Client: The target is a bacterial SCP orthologue domain-containing protein from Actinomycetes.

Target sequence: MSNRRRIKVEAGRRALNDWRATDAPDRTTLATAVRYSLEELATRAPGNTVEVRVPPFGVTQCIAGPTHTRGTPPNVVETDADTWLALVTGALTWAQAVDAARVSATGTRSDLGEHLPLWP

Starting minibinder: QEEDDDDDTNLYLRRRLLRAFEKAREIMRQHRRGNRYYDYRRQQIDEYFETGEEAAEWALEDDDDDDEDFRLIRYLLRYILEIVEEIEQ

Structure prediction before any mutation:
């Protein structure tokens, strides 16, 4: 497969556990957990249909489907680190995040609900 | 080779990121009014720069996934410049 895994599983798992256990996790914990989870999503659902942005820590493309492979991505999901990590761990559902306006999802194929959580 | 092109892109983006960061820091020095808004913006600028530098270092170490690193650096550069523009307006 085309995507490379940079975050070691042990480091990613530790960062997710630390995020879950800590009220105000430090930058390294947030960055590692976000990057690890974005890599996992792109591994499980490879493609260029949806761009997921979790500023400042990471961005990835994922999900197979009709795309504009040359140019601006037609489907964009943007959210903060805590919301993203809650989504990937199942602490928050996609529907809850959308209903609470905690994610910005643009485009007709920007619904990540069937791909989340990554680690129930 | 793809590695050589990625090294040129890396240097270009790092230079632009540093220049934007330095401009942002200079502007923040001019606004020494110590309120929560400017303190927050300074923290954002520092985080964006630090993260962009980290991504640039990773791109040097990993040749297979540099496009995501460069995309992130470009977004962080844009975010810094948007903060600068906001403060100057």

Consultant: The structures and the effect of each replacement come from computed predictions, and none is measured.

Client: What does T to V at position 51 of the binder do?

Consultant: This mutant is predicted to bind worse. T51, in the second helix, hydrogen-bonds to the target's R27, whereas the valine version finds no reliable placement. A branched, wholly nonpolar side chain may sit poorly beside that arginine.

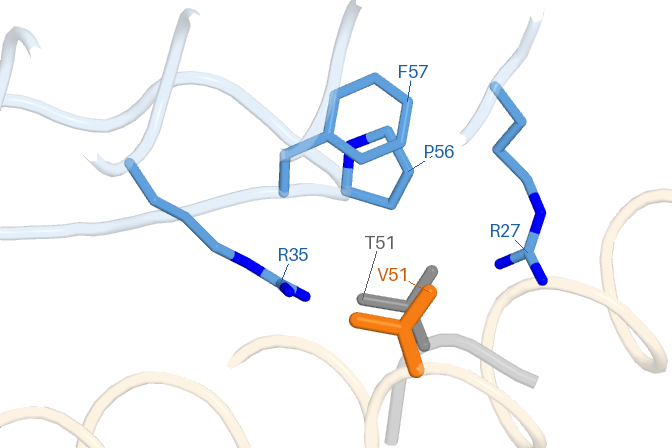
T to V at position 51 near target R27, R35, P56 and F57, with the old side chain gray, the new one orange and target residues blue. Dashes in these pictures mark polar contacts in a single prediction; the description keeps to bonds found in a majority of the models.

Client: And R to N at position 71?

Consultant: Predicted binding weakens. From the third helix, R71 forms a salt bridge with target E51 and rests against target V59. The mutant's docking is uncertain, but asparagine is probably too short to reach them.

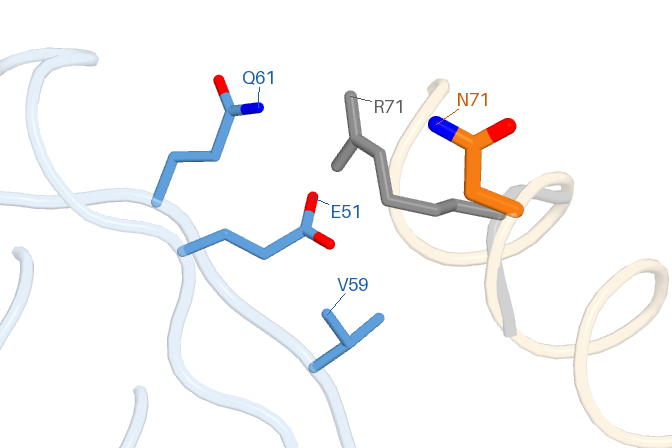
R to N at position 71, overlaid on the parent's pose, with target E51, V59 and Q61.

Client: What about E to W at position 50 with D to L at position 69?

Consultant: The pair is predicted to bind far worse. Binder E50 forms a salt bridge with target R27, as binder D69 does with target R6. Both acids become hydrophobic and no clear complex emerges, though the blame cannot be divided.

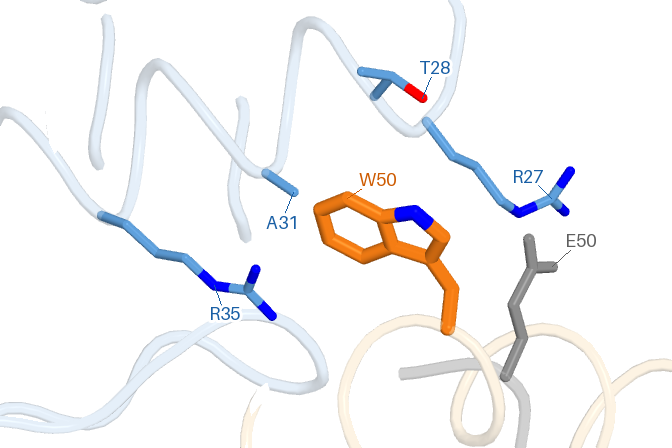
E to W at position 50, near target R27, T28, A31 and R35.

Client: Suppose the only replacement is E to G at position 50.

Consultant: Expected binding falls sharply, leaving no dependable pose. Glycine has no side chain to lay along target R27, and its flexibility may also loosen the helix.

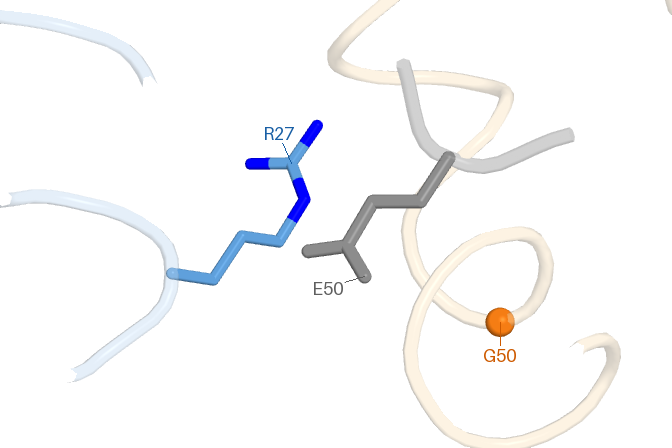
E to G at position 50, superimposed on the parent's pose beside target R27.

Client: How does W to E at position 58 fare?

Consultant: Far worse, by prediction. W58, in the second helix, lies against target R6 and R35, and the mutant has no settled position. An acid might seem suited to arginines, but their long stems may need a nonpolar surface here.

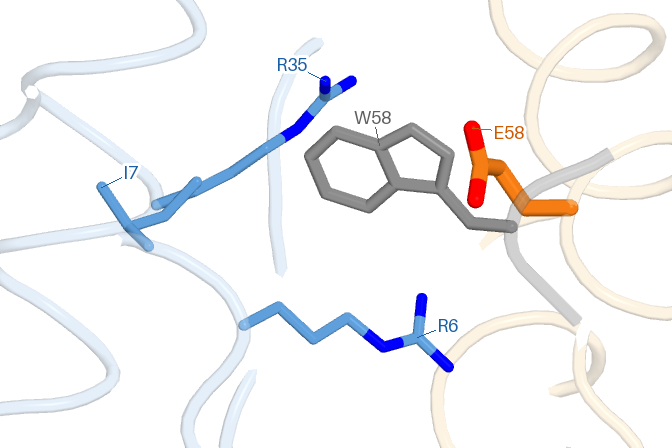
W to E at position 58, with target R6, I7 and R35.

Client: And L to R at position 76?

Consultant: The mutant is predicted to bind much worse. L76, in the third helix, touches target P56, and with arginine the docking becomes unreliable. A charge likely suits that nonpolar ring poorly, especially on an arginine-rich surface.

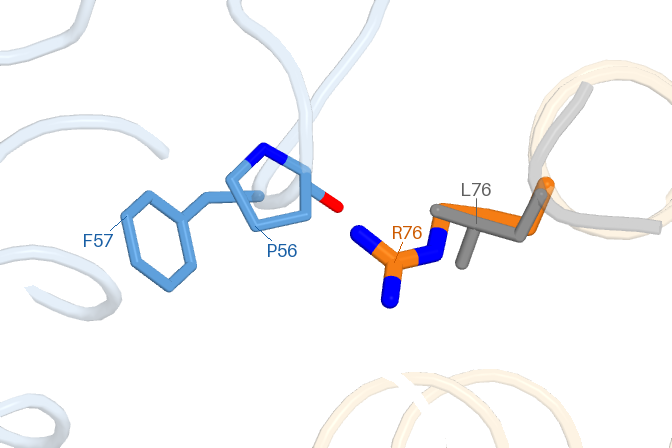
L to R at position 76, laid onto the parent's pose near target P56 and F57.

Client: What happens with R to Y at position 71 plus Y to L at position 75?

Consultant: Predicted binding is about the same, so the parent sequence stays. Y71 trades the salt bridge for a hydrogen bond to target E51 and touches target M1, E51 and V59. L75 loses the tyrosine's hydrogen bonds to target E51 and R53 but still leans on R53 and V59, and binder L72 also reaches V59. Gains and losses may cancel.

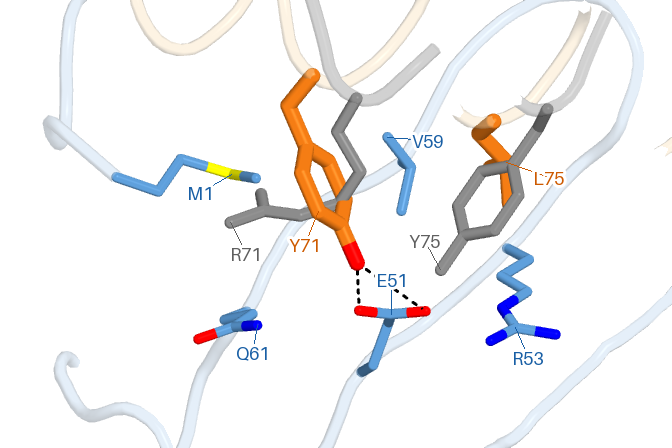
R to Y at position 71 and Y to L at position 75, among target M1, E51, R53, V59 and Q61.

Client: What about Y to H at position 79?

Consultant: It is predicted to bind worse. Y79, in the third helix, sits against target P55, while the histidine mutant cannot be placed with confidence. The smaller, more polar ring may cover proline less well.

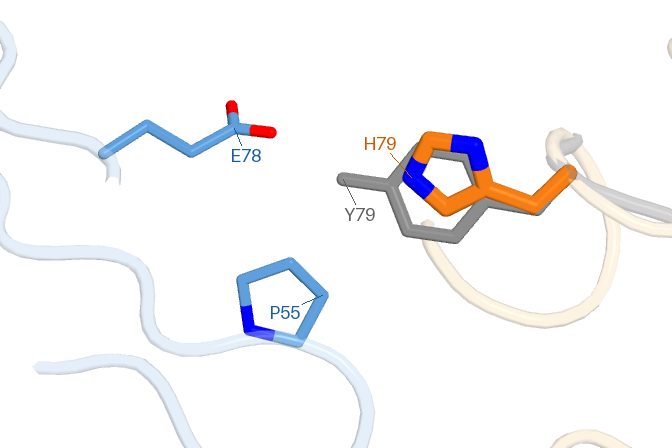
Y to H at position 79, overlaid on the parent's pose with target P55 and E78.

Client: And D to E at position 5?

Consultant: Expected binding is essentially unchanged. Neither acid at this first-helix position makes lasting contact with the target.

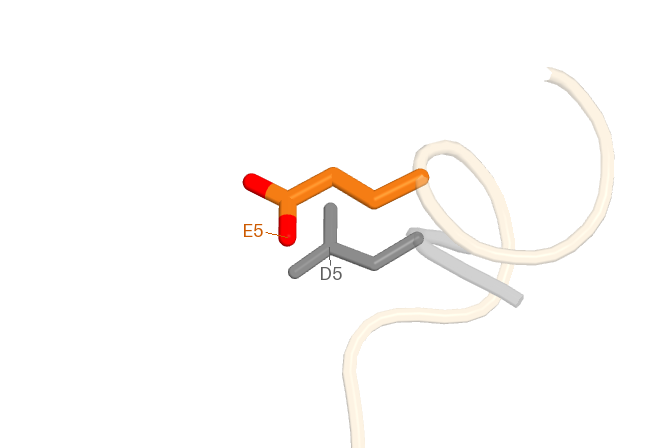
D to E at position 5, with no target residue near enough to draw.

Client: How about E to I at position 50 together with R to H at position 71?

Consultant: This mutant is predicted to bind worse and lacks a trustworthy pose. The parent's salt bridges from these positions to target R27 and E51 are removed together, so either replacement could be responsible.

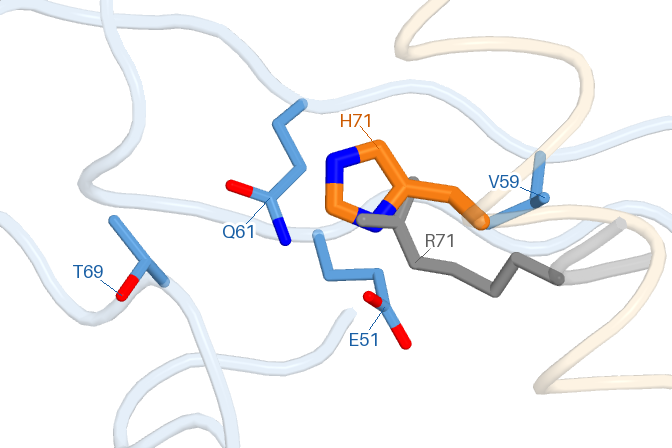
R to H at position 71, near target E51, V59, Q61 and T69.

Client: What does D to V at position 69 do?

Consultant: It lowers predicted binding and leaves the docking uncertain. Valine cannot keep the third helix's salt bridge to target R6, which suggests that the acid matters in its own right.

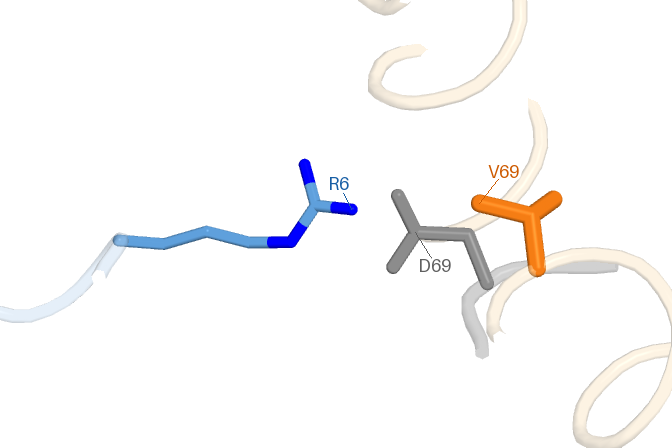
D to V at position 69, beside target R6.

Client: And Y to M at position 48?

Consultant: The prediction hardly moves, and the parent sequence is kept. Y48, in the second helix, rests on target P56, which methionine only grazes. Binder Y75 loses its hydrogen bonds to target E51 and R53 but reaches P55, while binder R71 and L72 pick up target Q61 and V59 respectively, perhaps compensating.

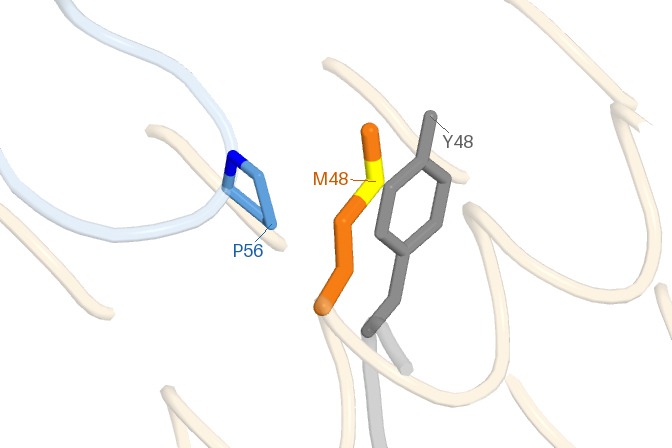
Y to M at position 48, next to target P56.

Client: What about D to P at position 65 with L to F at position 72?

Consultant: Together they are predicted to bind worse, with no convincing arrangement. Binder D65 is a loop residue that brushes target N3, R4 and R6, while L72 in the third helix fits against target F57 and G58. Proline could constrain the loop, or phenylalanine could crowd the strand.

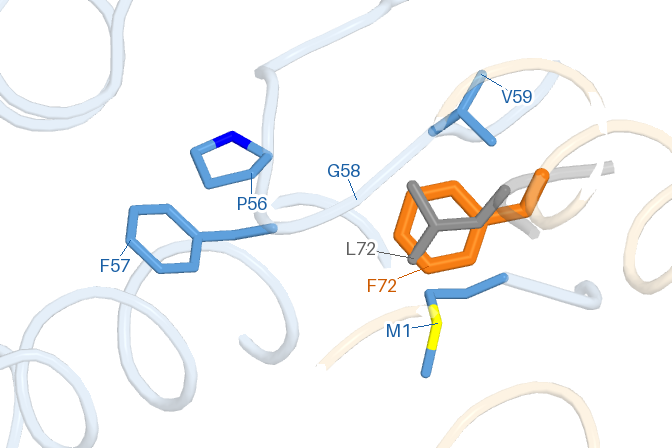
L to F at position 72, with target M1, P56, F57, G58 and V59.

Client: How does W to M at position 58 turn out?

Consultant: It is predicted to bind better and becomes the parent sequence. Tryptophan touched target R6 and R35, and methionine keeps the R6 contact. Binder D62 switches its salt bridge from target R4 to R6, and binder E68 gains one with R4. Unlike glutamate, methionine stays nonpolar, and its slimmer shape may let nearby charges pair more favorably.

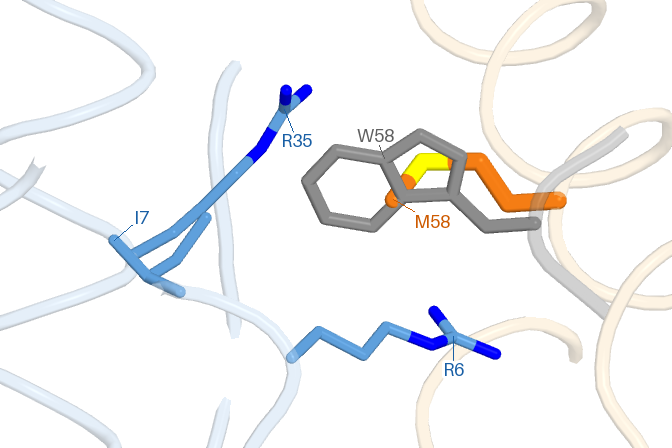
W to M at position 58, near target R6, I7 and R35.

Client: And E to Q at position 50 with T to G at position 51?

Consultant: Predicted binding is far better, and this mutant takes over as the parent sequence, retaining M58. Q50 lies along target R27 as E50 did. T51 hydrogen-bonded to R27 and touched target P56, whereas G51 scarcely meets either. Binder M58 gains target R35 and binder L72 gains P56, while binder Y48 and D64 lose P56 and R4 respectively. Removing bulk that valine kept may let the helix settle differently, but neither replacement can be credited alone.

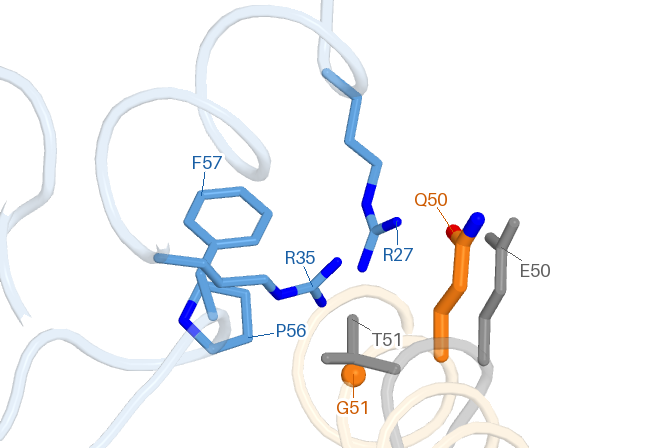
E to Q at position 50 and T to G at position 51, with target R27, R35, P56 and F57.

Client: What about A to Q at position 59?

Consultant: A large drop in binding is predicted. A59, in the second helix, only skims target R6, and the mutant has no secure pose. That faint contact explains little, though glutamine may simply not fit.

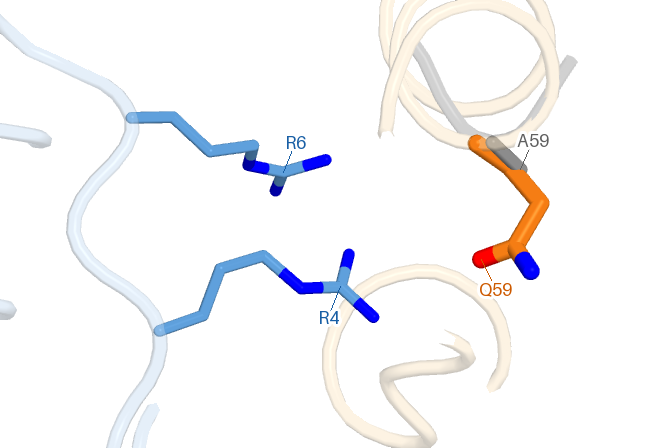
A to Q at position 59, superimposed on the parent's pose near target R4 and R6.

Client: And Y to T at position 75 with Y to F at position 79?

Consultant: The mutant is predicted to bind worse. T75 loses the hydrogen bonds to target E51 and R53 and hardly reaches R53 or V59. F79 touches target P55 and E78 but lacks tyrosine's hydrogen bond to E78. Binder L72 shifts from target P56 to V59, and binder L76 gains P55. Threonine may cover too little of the strands, though the two effects are not separated.

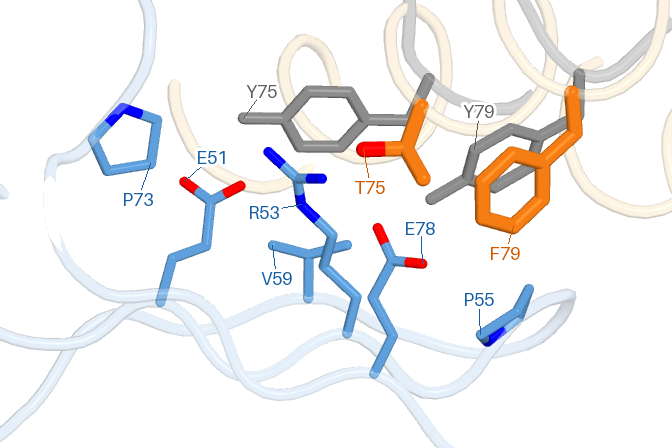
Y to T at position 75 and Y to F at position 79, among target E51, R53, P55, V59, P73 and E78.

Client: Which design comes out best overall?

Consultant: The one carrying Q50, G51 and M58, which has a confidently modelled interface and is predicted to bind far better than the start.

Final sequence: QEEDDDDDTNLYLRRRLLRAFEKAREIMRQHRRGNRYYDYRRQQIDEYFQGGEEAAEMALEDDDDDDEDFRLIRYLLRYILEIVEEIEQ

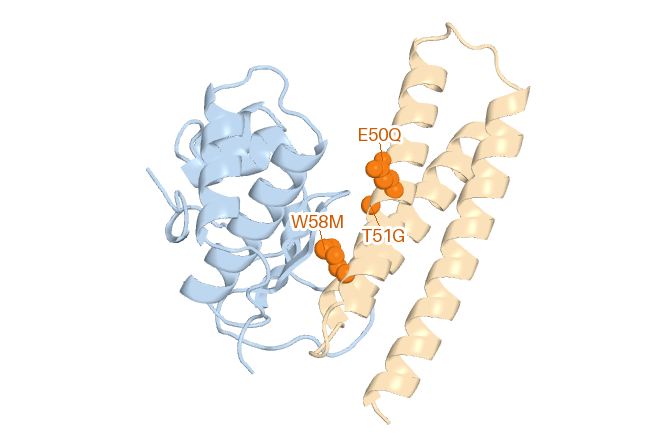
The final complex, with the target pale blue, the binder pale orange and side chains that differ from the start as orange spheres.

Client: What does this target want from a binder?

Consultant: The predictions favor acids around its arginines: binder E47 and E54 at R27, E54 also at R35, D62, D66 and D69 at R4, and D69 at R6. In the second helix they favor a long polar side chain at 50, with glutamine paired with glycine at 51, a flexible nonpolar one at 58, and alanine at 59.

In the third helix, they favor leucines at 72 and 76 against target P56, and tyrosine at 79 against target P55 and E78. Binder R71 and Y75 engage target E51, with Y75 also covering R53 and V59, although tyrosine at 71 with leucine at 75 does about as well.

The predictions discourage glycine at 50, valine at 51, glutamate at 58, glutamine at 59, a hydrophobic residue at 69, asparagine at 71, arginine at 76 and histidine at 79.